Researcher: The binder covers a patch of loops, strands and helix on a bacterial DUF6429 domain-containing protein. It is an antibody Fv, numbered sequentially along each chain.

Target: MRCDEDKVNDAVLALLMLTAHEEGEFAARAWKGHDWDVLNRLHEKGFIGDPVSKAKSVLLTPAGLAKGRKLFEELFAKPS

Starting design: VH: QVQLQESGPGLVKPSETLSLTCTVSGFTVEDNSNHWVRQAPGKGLEWLGVIFYDGTIKYNTPFTSRLTISVDTSKNQFSLKLSSVTAADTAVYYCARQELFGLDHWGQGTLVTVSS VL: EIVLTQSPDFQSVTPKEKVTITCRASQSVSFSLHWYQQKPDQSPKLLIKHGDELDSGIPSRFSGSGSGTDFTLTINSLEAEDAATYYCQQDYKLPVTFGQGTKLEIK

Predicted starting complex, target first:
Amino acid sequence: MRCDEDKVNDAVLALLMLTAHEEGEFAARAWKGHDWDVLNRLHEKGFIGDPVSKAKSVLLTPAGLAKGRKLFEELFAKPS
Amino acid sequence: QVQLQESGPGLVKPSETLSLTCTVSGFTVEDNSNHWVRQAPGKGLEWLGVIFYDGTIKYNTPFTSRLTISVDTSKNQFSLKLSSVTAADTAVYYCARQELFGLDHWGQGTLVTVSS
Amino acid sequence: EIVLTQSPDFQSVTPKEKVTITCRASQSVSFSLHWYQQKPDQSPKLLIKHGDELDSGIPSRFSGSGSGTDFTLTINSLEAEDAATYYCQQDYKLPVTFGQGTKLEIK
């Protein structure tokens, strides 16, 4: 199945917001339950920490949190 | 290849303004969060402030009235000005990069002495 | 402001021994605690990120553990080049703060 990788990256970054927790000034955690190649691409773009680790979660950078929240609102949030 | 280098006067008179510039290479200042940290002789590390990747600036509380951090993206530099200095501001001043997490690269540091 | 208290302040150690340094936060910093090594006349060097992840190029004899308020840096088999001052640092809440430092010397 062929897909637009940029749209897949955006969707996964937005979905990471569903489990975003322990939010500090410079990082938050979210669960790793997504495609490996997508997580690597998000890491290369500076939105998450290195997904190659023993942790069950990835770290979101400040840029990743900001973009992920914006994407979540655009893609998945119900109108208030 | 990532490098940060502090520059500026090593001696500053009391009540004057301490001014330092960090010149970076191997990355762009606007794609990272960049910090200033100082260390008084024989003492520990003290965080001064940050300019985030998006241009937001935050200062350590005791310095909010005296400290200005700025960026010049055309020169790939960020700067620190600390006004009304006293001997207590004598320290080695470091600039440091935060790419993702933690301060992953530091300048070599520059000693600034506040003395008559 | 979150105060980080390191223990011990100073330790003289024999090569090949295991060294443990602790960092206690005055309130939870979650996972947002980092460790730095500073050798004499050098700038600090990042060792461990978010409690337990070694930075690139750091020898595997270094390890970190902990979350919340209690963190530990361990050197499993001390080498002579590990003589340095070690700092913990939190960036969970502003202002960013450092521990007071732990100086290790070789006997």

How do they meet?

Modeller: VH and VL both surround target Phe26, while VH Phe101 and VL Phe31 lie against target Ala27 and Leu59. Residues without a chain label belong to the target. All structures and outcomes here are computed, and none is measured.

Researcher: What does VH Y53L do?

Modeller: Predicted affinity stays about the same, so the starting design remains the incumbent. Leucine touches Pro62 and Ala63 just as tyrosine does, suggesting that this CDR-H2 contact needs no aromatic ring.

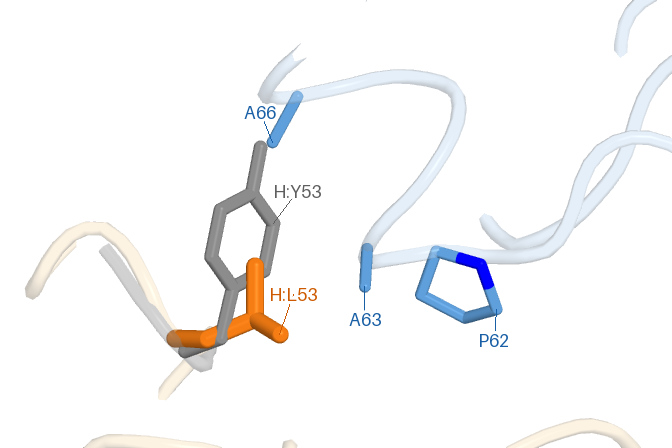
VH Y53L near target Pro62 and Ala63, with the old binder overlaid on the new pose, the old side chain gray, the new one orange and target residues blue. These views use one predicted model apiece and draw its polar contacts as dashes; the text follows the consensus of the predictions, so the two can differ.

Researcher: And VH L100I with VH F101L?

Modeller: That variant underperforms in silico and is dropped. In the incumbent's CDR-H3, VH Leu100 meets Gly46 and Thr61, and VH Phe101 spans Ala27, Gly49, Leu59, Leu60 and Thr61. The variant cannot be placed reliably, so its contacts are unknown.

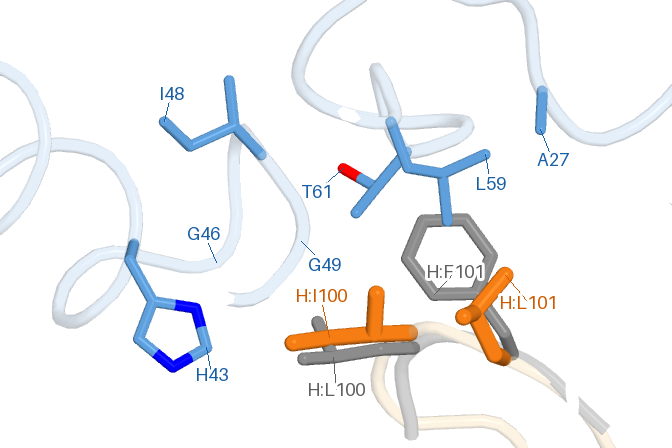
VH L100I and F101L near target Gly46, Leu59 and Thr61.

Researcher: What about VH H35F with VL F31D?

Modeller: They tie with the incumbent by the score and are not kept. VH residue 35 touches Phe26 either way. In CDR-L1, VL Phe31 covers Glu22, Ala27, Ala28, Arg29 and Leu59, whereas aspartate forms a salt bridge with Arg29. That charge pairing, or the new VH phenylalanine, may offset the lost packing.

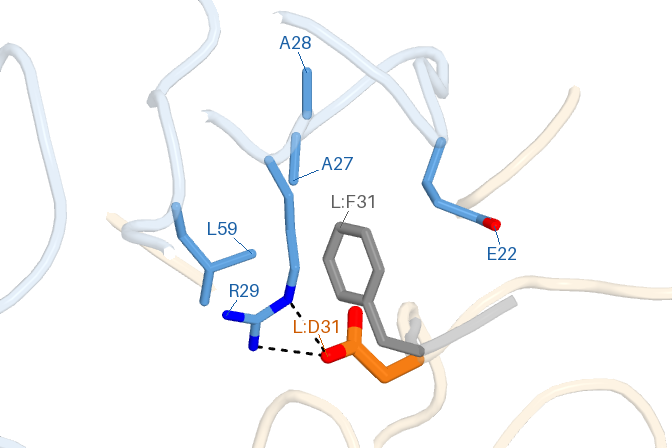
VL F31D near target Glu22, Arg29 and Leu59.

Researcher: How do VH F101I and VL F31R fare?

Modeller: Predicted affinity decreases, and the incumbent stays. Both broadly packed rings are gone, and arginine could be repelled by Arg29, but there is no trustworthy pose to check that against.

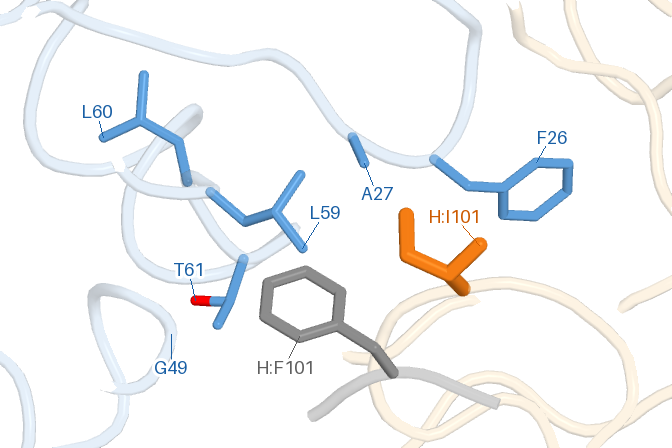
VH F101I near target Ala27, Leu59 and Thr61.

Researcher: And VL S30F?

Modeller: The modelled interaction gets stronger, making this the incumbent. Serine in CDR-L1 touches and hydrogen-bonds to Glu22, while phenylalanine only rests against it. A larger surface along the glutamate's carbon chain is plausibly worth more than a bond that water can replace.

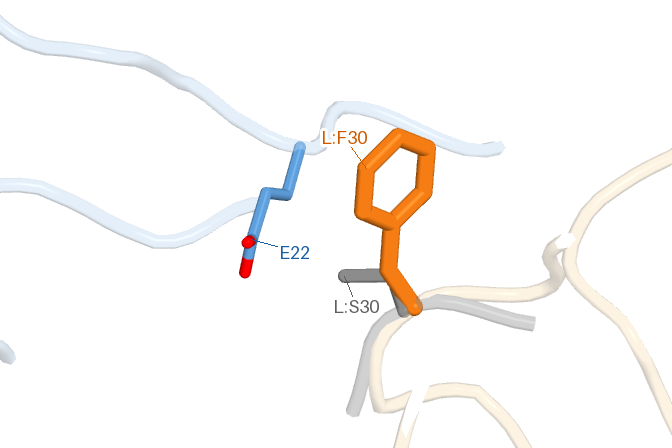
VL S30F beside target Glu22.

Researcher: What happens with VL D91M and VL Y92N?

Modeller: This CDR-L3 pair is inferior by the score and is set aside. VL residue 91 still meets Phe26. VL Asn92 keeps the backbone hydrogen bond to Glu25 but loses tyrosine's contact with Glu23 and Gly24, a possible source of the decline.

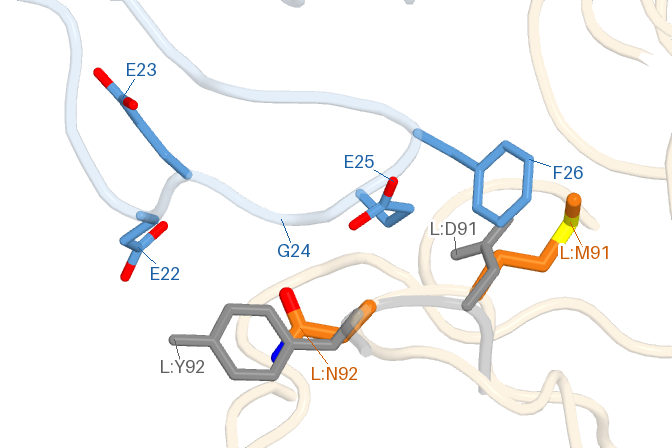
VL D91M and Y92N along target Glu22 through Phe26.

Researcher: VH L100R together with VL F31Y?

Modeller: The modelled interaction gets weaker, so neither stays. VH Arg100 keeps Thr61, leaves Gly46 and hydrogen-bonds to His43, including its backbone. VL Tyr31 retains only Arg29 from phenylalanine's broad patch. Its hydroxyl may fit poorly there, though either mutation could be responsible.

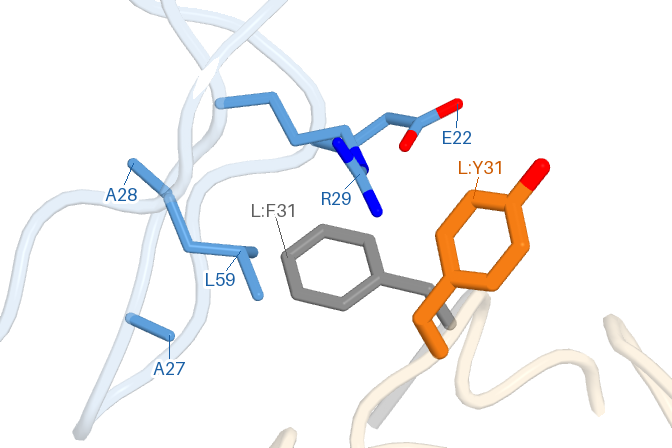
VL F31Y near target Ala27, Arg29 and Leu59.

Researcher: How about VH V50Y with VL D91V?

Modeller: Predicted affinity is essentially unchanged, and the incumbent holds. VH residue 50 goes from grazing Phe26 to packing against it and hydrogen-bonding to Glu25. VL Val91 keeps Phe26 and adds a backbone bond to Glu25. Elsewhere, contacts form with Pro62, but VH His35 loses Phe26, VH Leu100 loses Gly46 and VH Phe101 loses Leu60, so the changes may cancel.

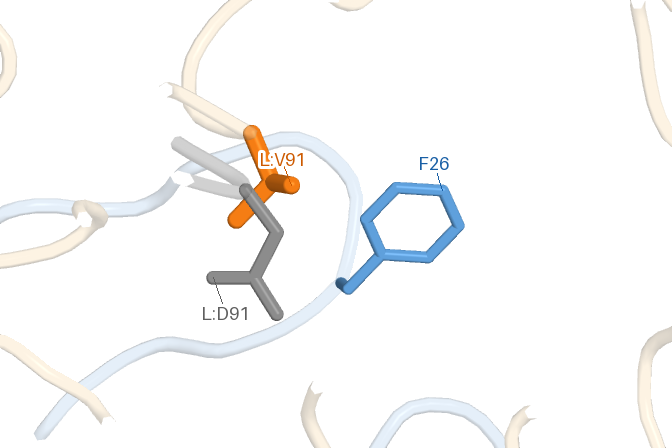
VL D91V beside target Phe26.

Researcher: What does VH F101D do?

Modeller: Predicted affinity decreases sharply, and the mutation is discarded. No dependable pose emerges. The ring normally covers Ala27, Gly49 and Leu59 through Thr61, a largely nonpolar surface where a short, charged side chain would probably be costly to bury.

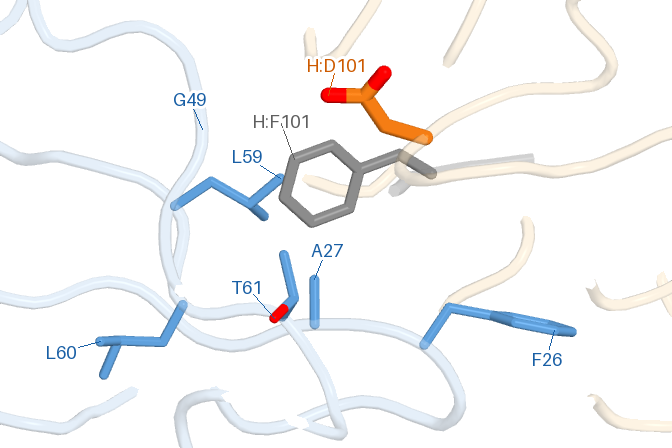
VH F101D near target Ala27, Gly49 and Leu59.

Researcher: And VH E99K with VL L94I?

Modeller: This variant outperforms the incumbent in silico and replaces it. VH residue 99 reverses charge without making a lasting target contact in either form, and VL residue 94 touches Glu25 and Phe26 before and after. The contacts do not explain the gain.

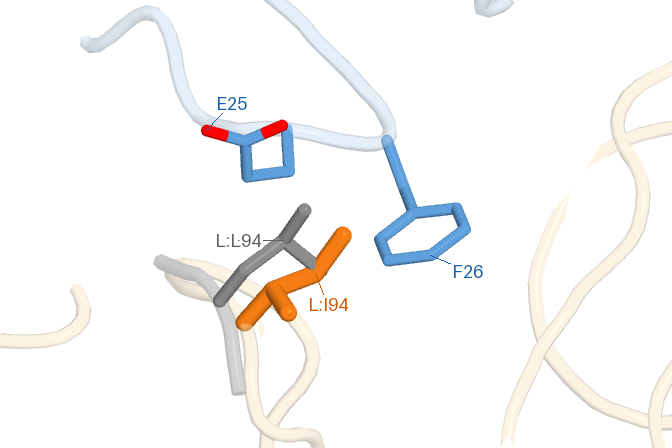
VL L94I beside target Glu25 and Phe26.

Researcher: What about VH S33P with VH Y53L?

Modeller: Predicted affinity increases, and both carry forward. In CDR-H1, proline reaches Phe26 and Pro62, where serine has no consistent contact. VH Tyr53 touches only Ala63 in this background, while leucine adds Pro62, as does VH Gln98. Since VH Y53L alone is neutral in the starting design, proline seems the likelier contributor, although the two may cooperate.

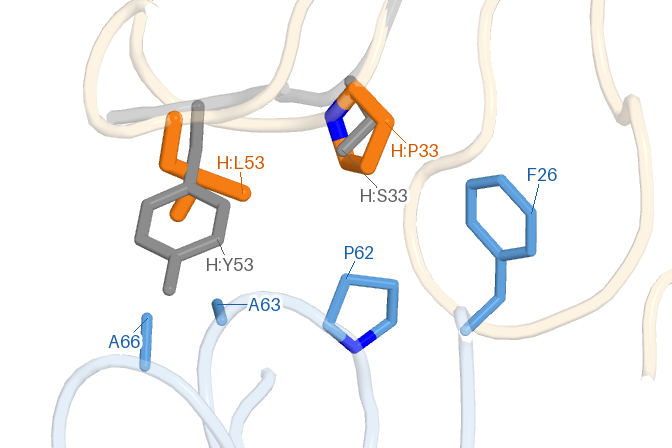
VH S33P and Y53L near target Phe26, Pro62 and Ala63, with the old binder overlaid on the new pose.

Researcher: VH P33L plus VH F52M?

Modeller: The variant draws level in silico and is not adopted. VH Leu33 keeps Phe26 and Pro62, and VH Met52 keeps Phe26, so other nonpolar shapes appear acceptable. VH Lys58 gains a salt bridge to Glu25, while VH Gln98 loses Phe26 and Pro62.

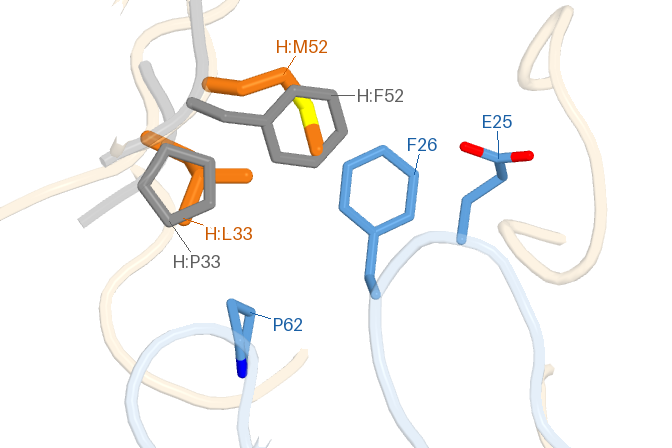
VH P33L and F52M near target Glu25, Phe26 and Pro62.

Researcher: How do VH Q98L and VH L100S compare?

Modeller: They are superior by the score and join the incumbent. VH Leu98 meets Phe26 and Pro62 as glutamine does, while VH Ser100 gives up packing against Gly46 and Thr61 and merely brushes Thr61 and Pro62. Leucine may suit the two nonpolar rings better than an amide, but neither mutation is tested alone.

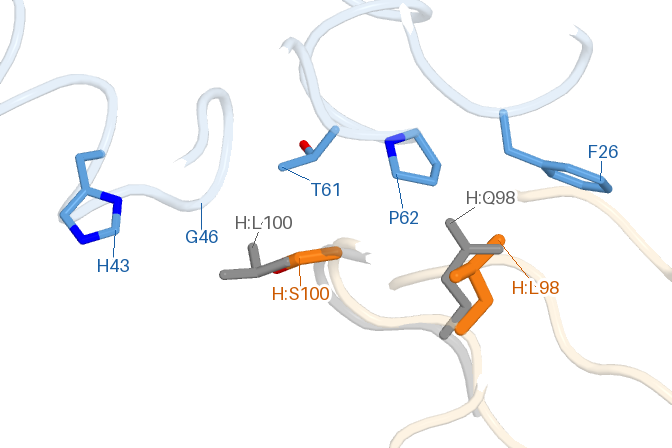
VH Q98L and L100S near target Phe26, Thr61 and Pro62.

Researcher: And VH F101L with VL Y92R?

Modeller: The modelled interaction weakens, so both are dropped. VH Leu101 retains only Leu59, which VL His50 no longer touches. VL Arg92 preserves the backbone bond to Glu25 but loses Glu23 and Gly24. Reduced coverage at either site could account for the result.

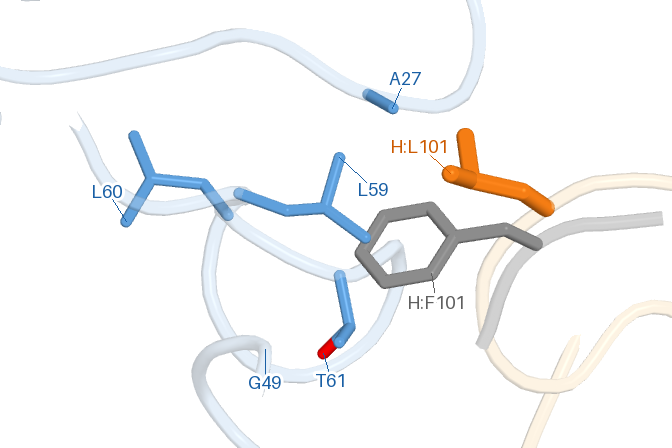
VH F101L near target Ala27, Leu59 and Thr61.

Researcher: What of VL F31M with VL D91N?

Modeller: That variant is far inferior by the score, and the incumbent stands. VL Met31 holds none of the ring's contacts steadily, and VL Tyr92 loses Glu23. VL Asn91 still touches Phe26, so the vacated CDR-L1 patch is the more visible suspect, though not an isolated cause.

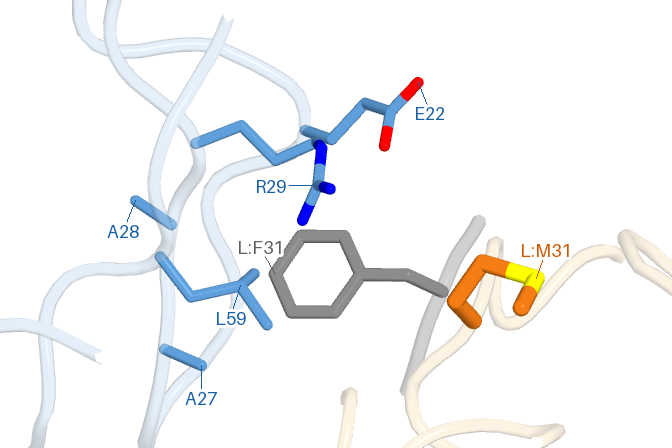
VL F31M near target Glu22, Arg29 and Leu59.

Researcher: VH V50M with VL F31I?

Modeller: The modelled interaction gets much weaker, and neither is kept. VL Ile31 reaches only Leu59, perhaps because a branched side chain cannot spread like a flat ring. VH residue 50 packs against Phe26 in both forms, but VL Val96 loses that contact, which may also matter.

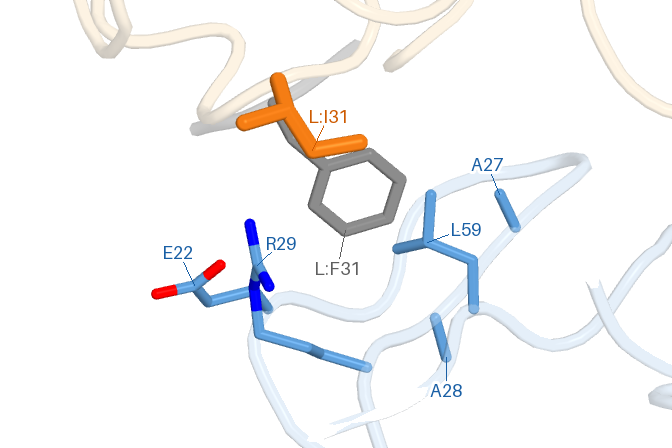
VL F31I near target Ala27, Arg29 and Leu59.

Researcher: How about VH S100F with VL K93Y?

Modeller: Predicted affinity hardly moves, leaving the incumbent in place. VH Phe100 replaces serine's glancing contact with packing against His43, Gly46, Ile48 and Thr61. VL residue 93 only skims Glu25 either way, while VL Tyr92 gains Glu22 and a hydrogen bond to the Glu23 backbone. Extra contacts bring no evident benefit here.

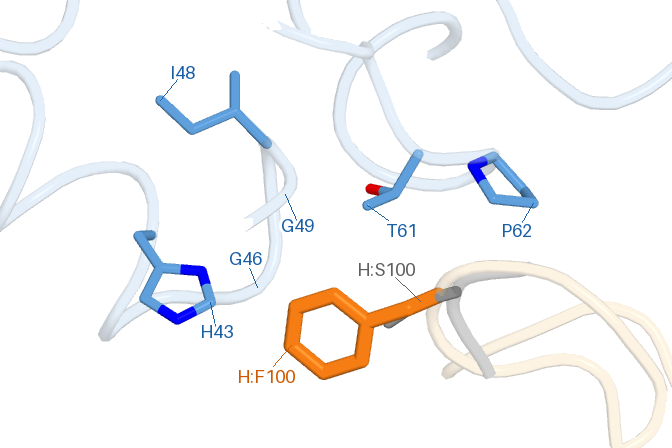
VH S100F near target His43, Gly46, Ile48 and Thr61.

Researcher: And VL V96M?

Modeller: It matches the incumbent by the score and is not taken up. Both side chains touch Phe26 from CDR-L3, suggesting that either nonpolar shape serves.

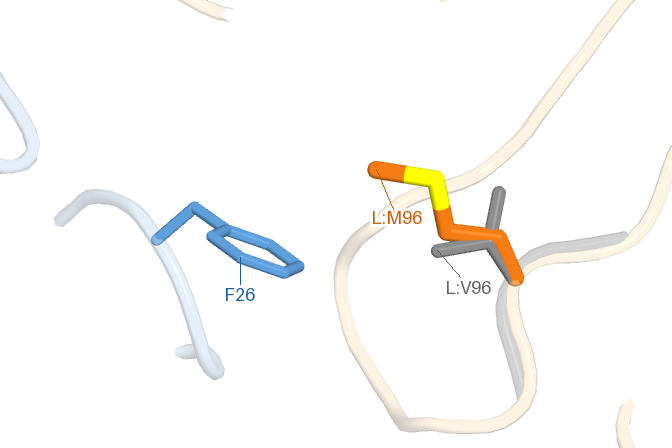
VL V96M beside target Phe26.

Researcher: Which design ranks highest overall?

Modeller: The one carrying VH S33P, Y53L, Q98L, E99K and L100S with VL S30F and L94I. It far outperforms the start in silico, and its interface is predicted with confidence.

Final design: VH: QVQLQESGPGLVKPSETLSLTCTVSGFTVEDNPNHWVRQAPGKGLEWLGVIFLDGTIKYNTPFTSRLTISVDTSKNQFSLKLSSVTAADTAVYYCARLKSFGLDHWGQGTLVTVSS VL: EIVLTQSPDFQSVTPKEKVTITCRASQSVFFSLHWYQQKPDQSPKLLIKHGDELDSGIPSRFSGSGSGTDFTLTINSLEAEDAATYYCQQDYKIPVTFGQGTKLEIK

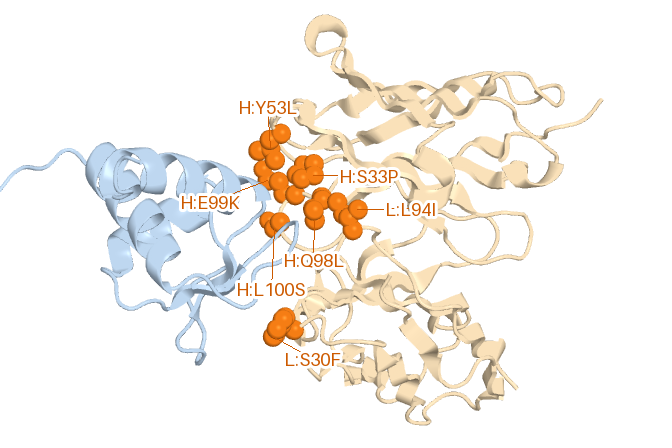
The final complex, with the target pale blue, the binder pale orange and side chains that differ from the start as orange spheres.

Researcher: So what does this target want from a binder?

Modeller: The predictions favor a largely nonpolar enclosure for Phe26, including VH Pro33, VH Val50, VH Phe52, VH Leu98, VL Ile94 and VL Val96, with some freedom of shape. VH Pro33, VH Leu53 and VH Leu98 also cover Pro62.

They favor phenylalanine at VH 101 and VL 31 over the Ala27 and Leu59 surface, another at VL 30 against Glu22, and tyrosine at VL 92 along Glu23 to Glu25.

They argue against aspartate at VH 101 and, on paired evidence only, against aliphatic replacements there or at VL 31 and against losing the VL Tyr92 ring. Among VL 31 variants, only the one pairing aspartate with Arg29 holds level. Bulk at VH 100 appears optional, and added hydrogen bonds do not guarantee higher predicted affinity.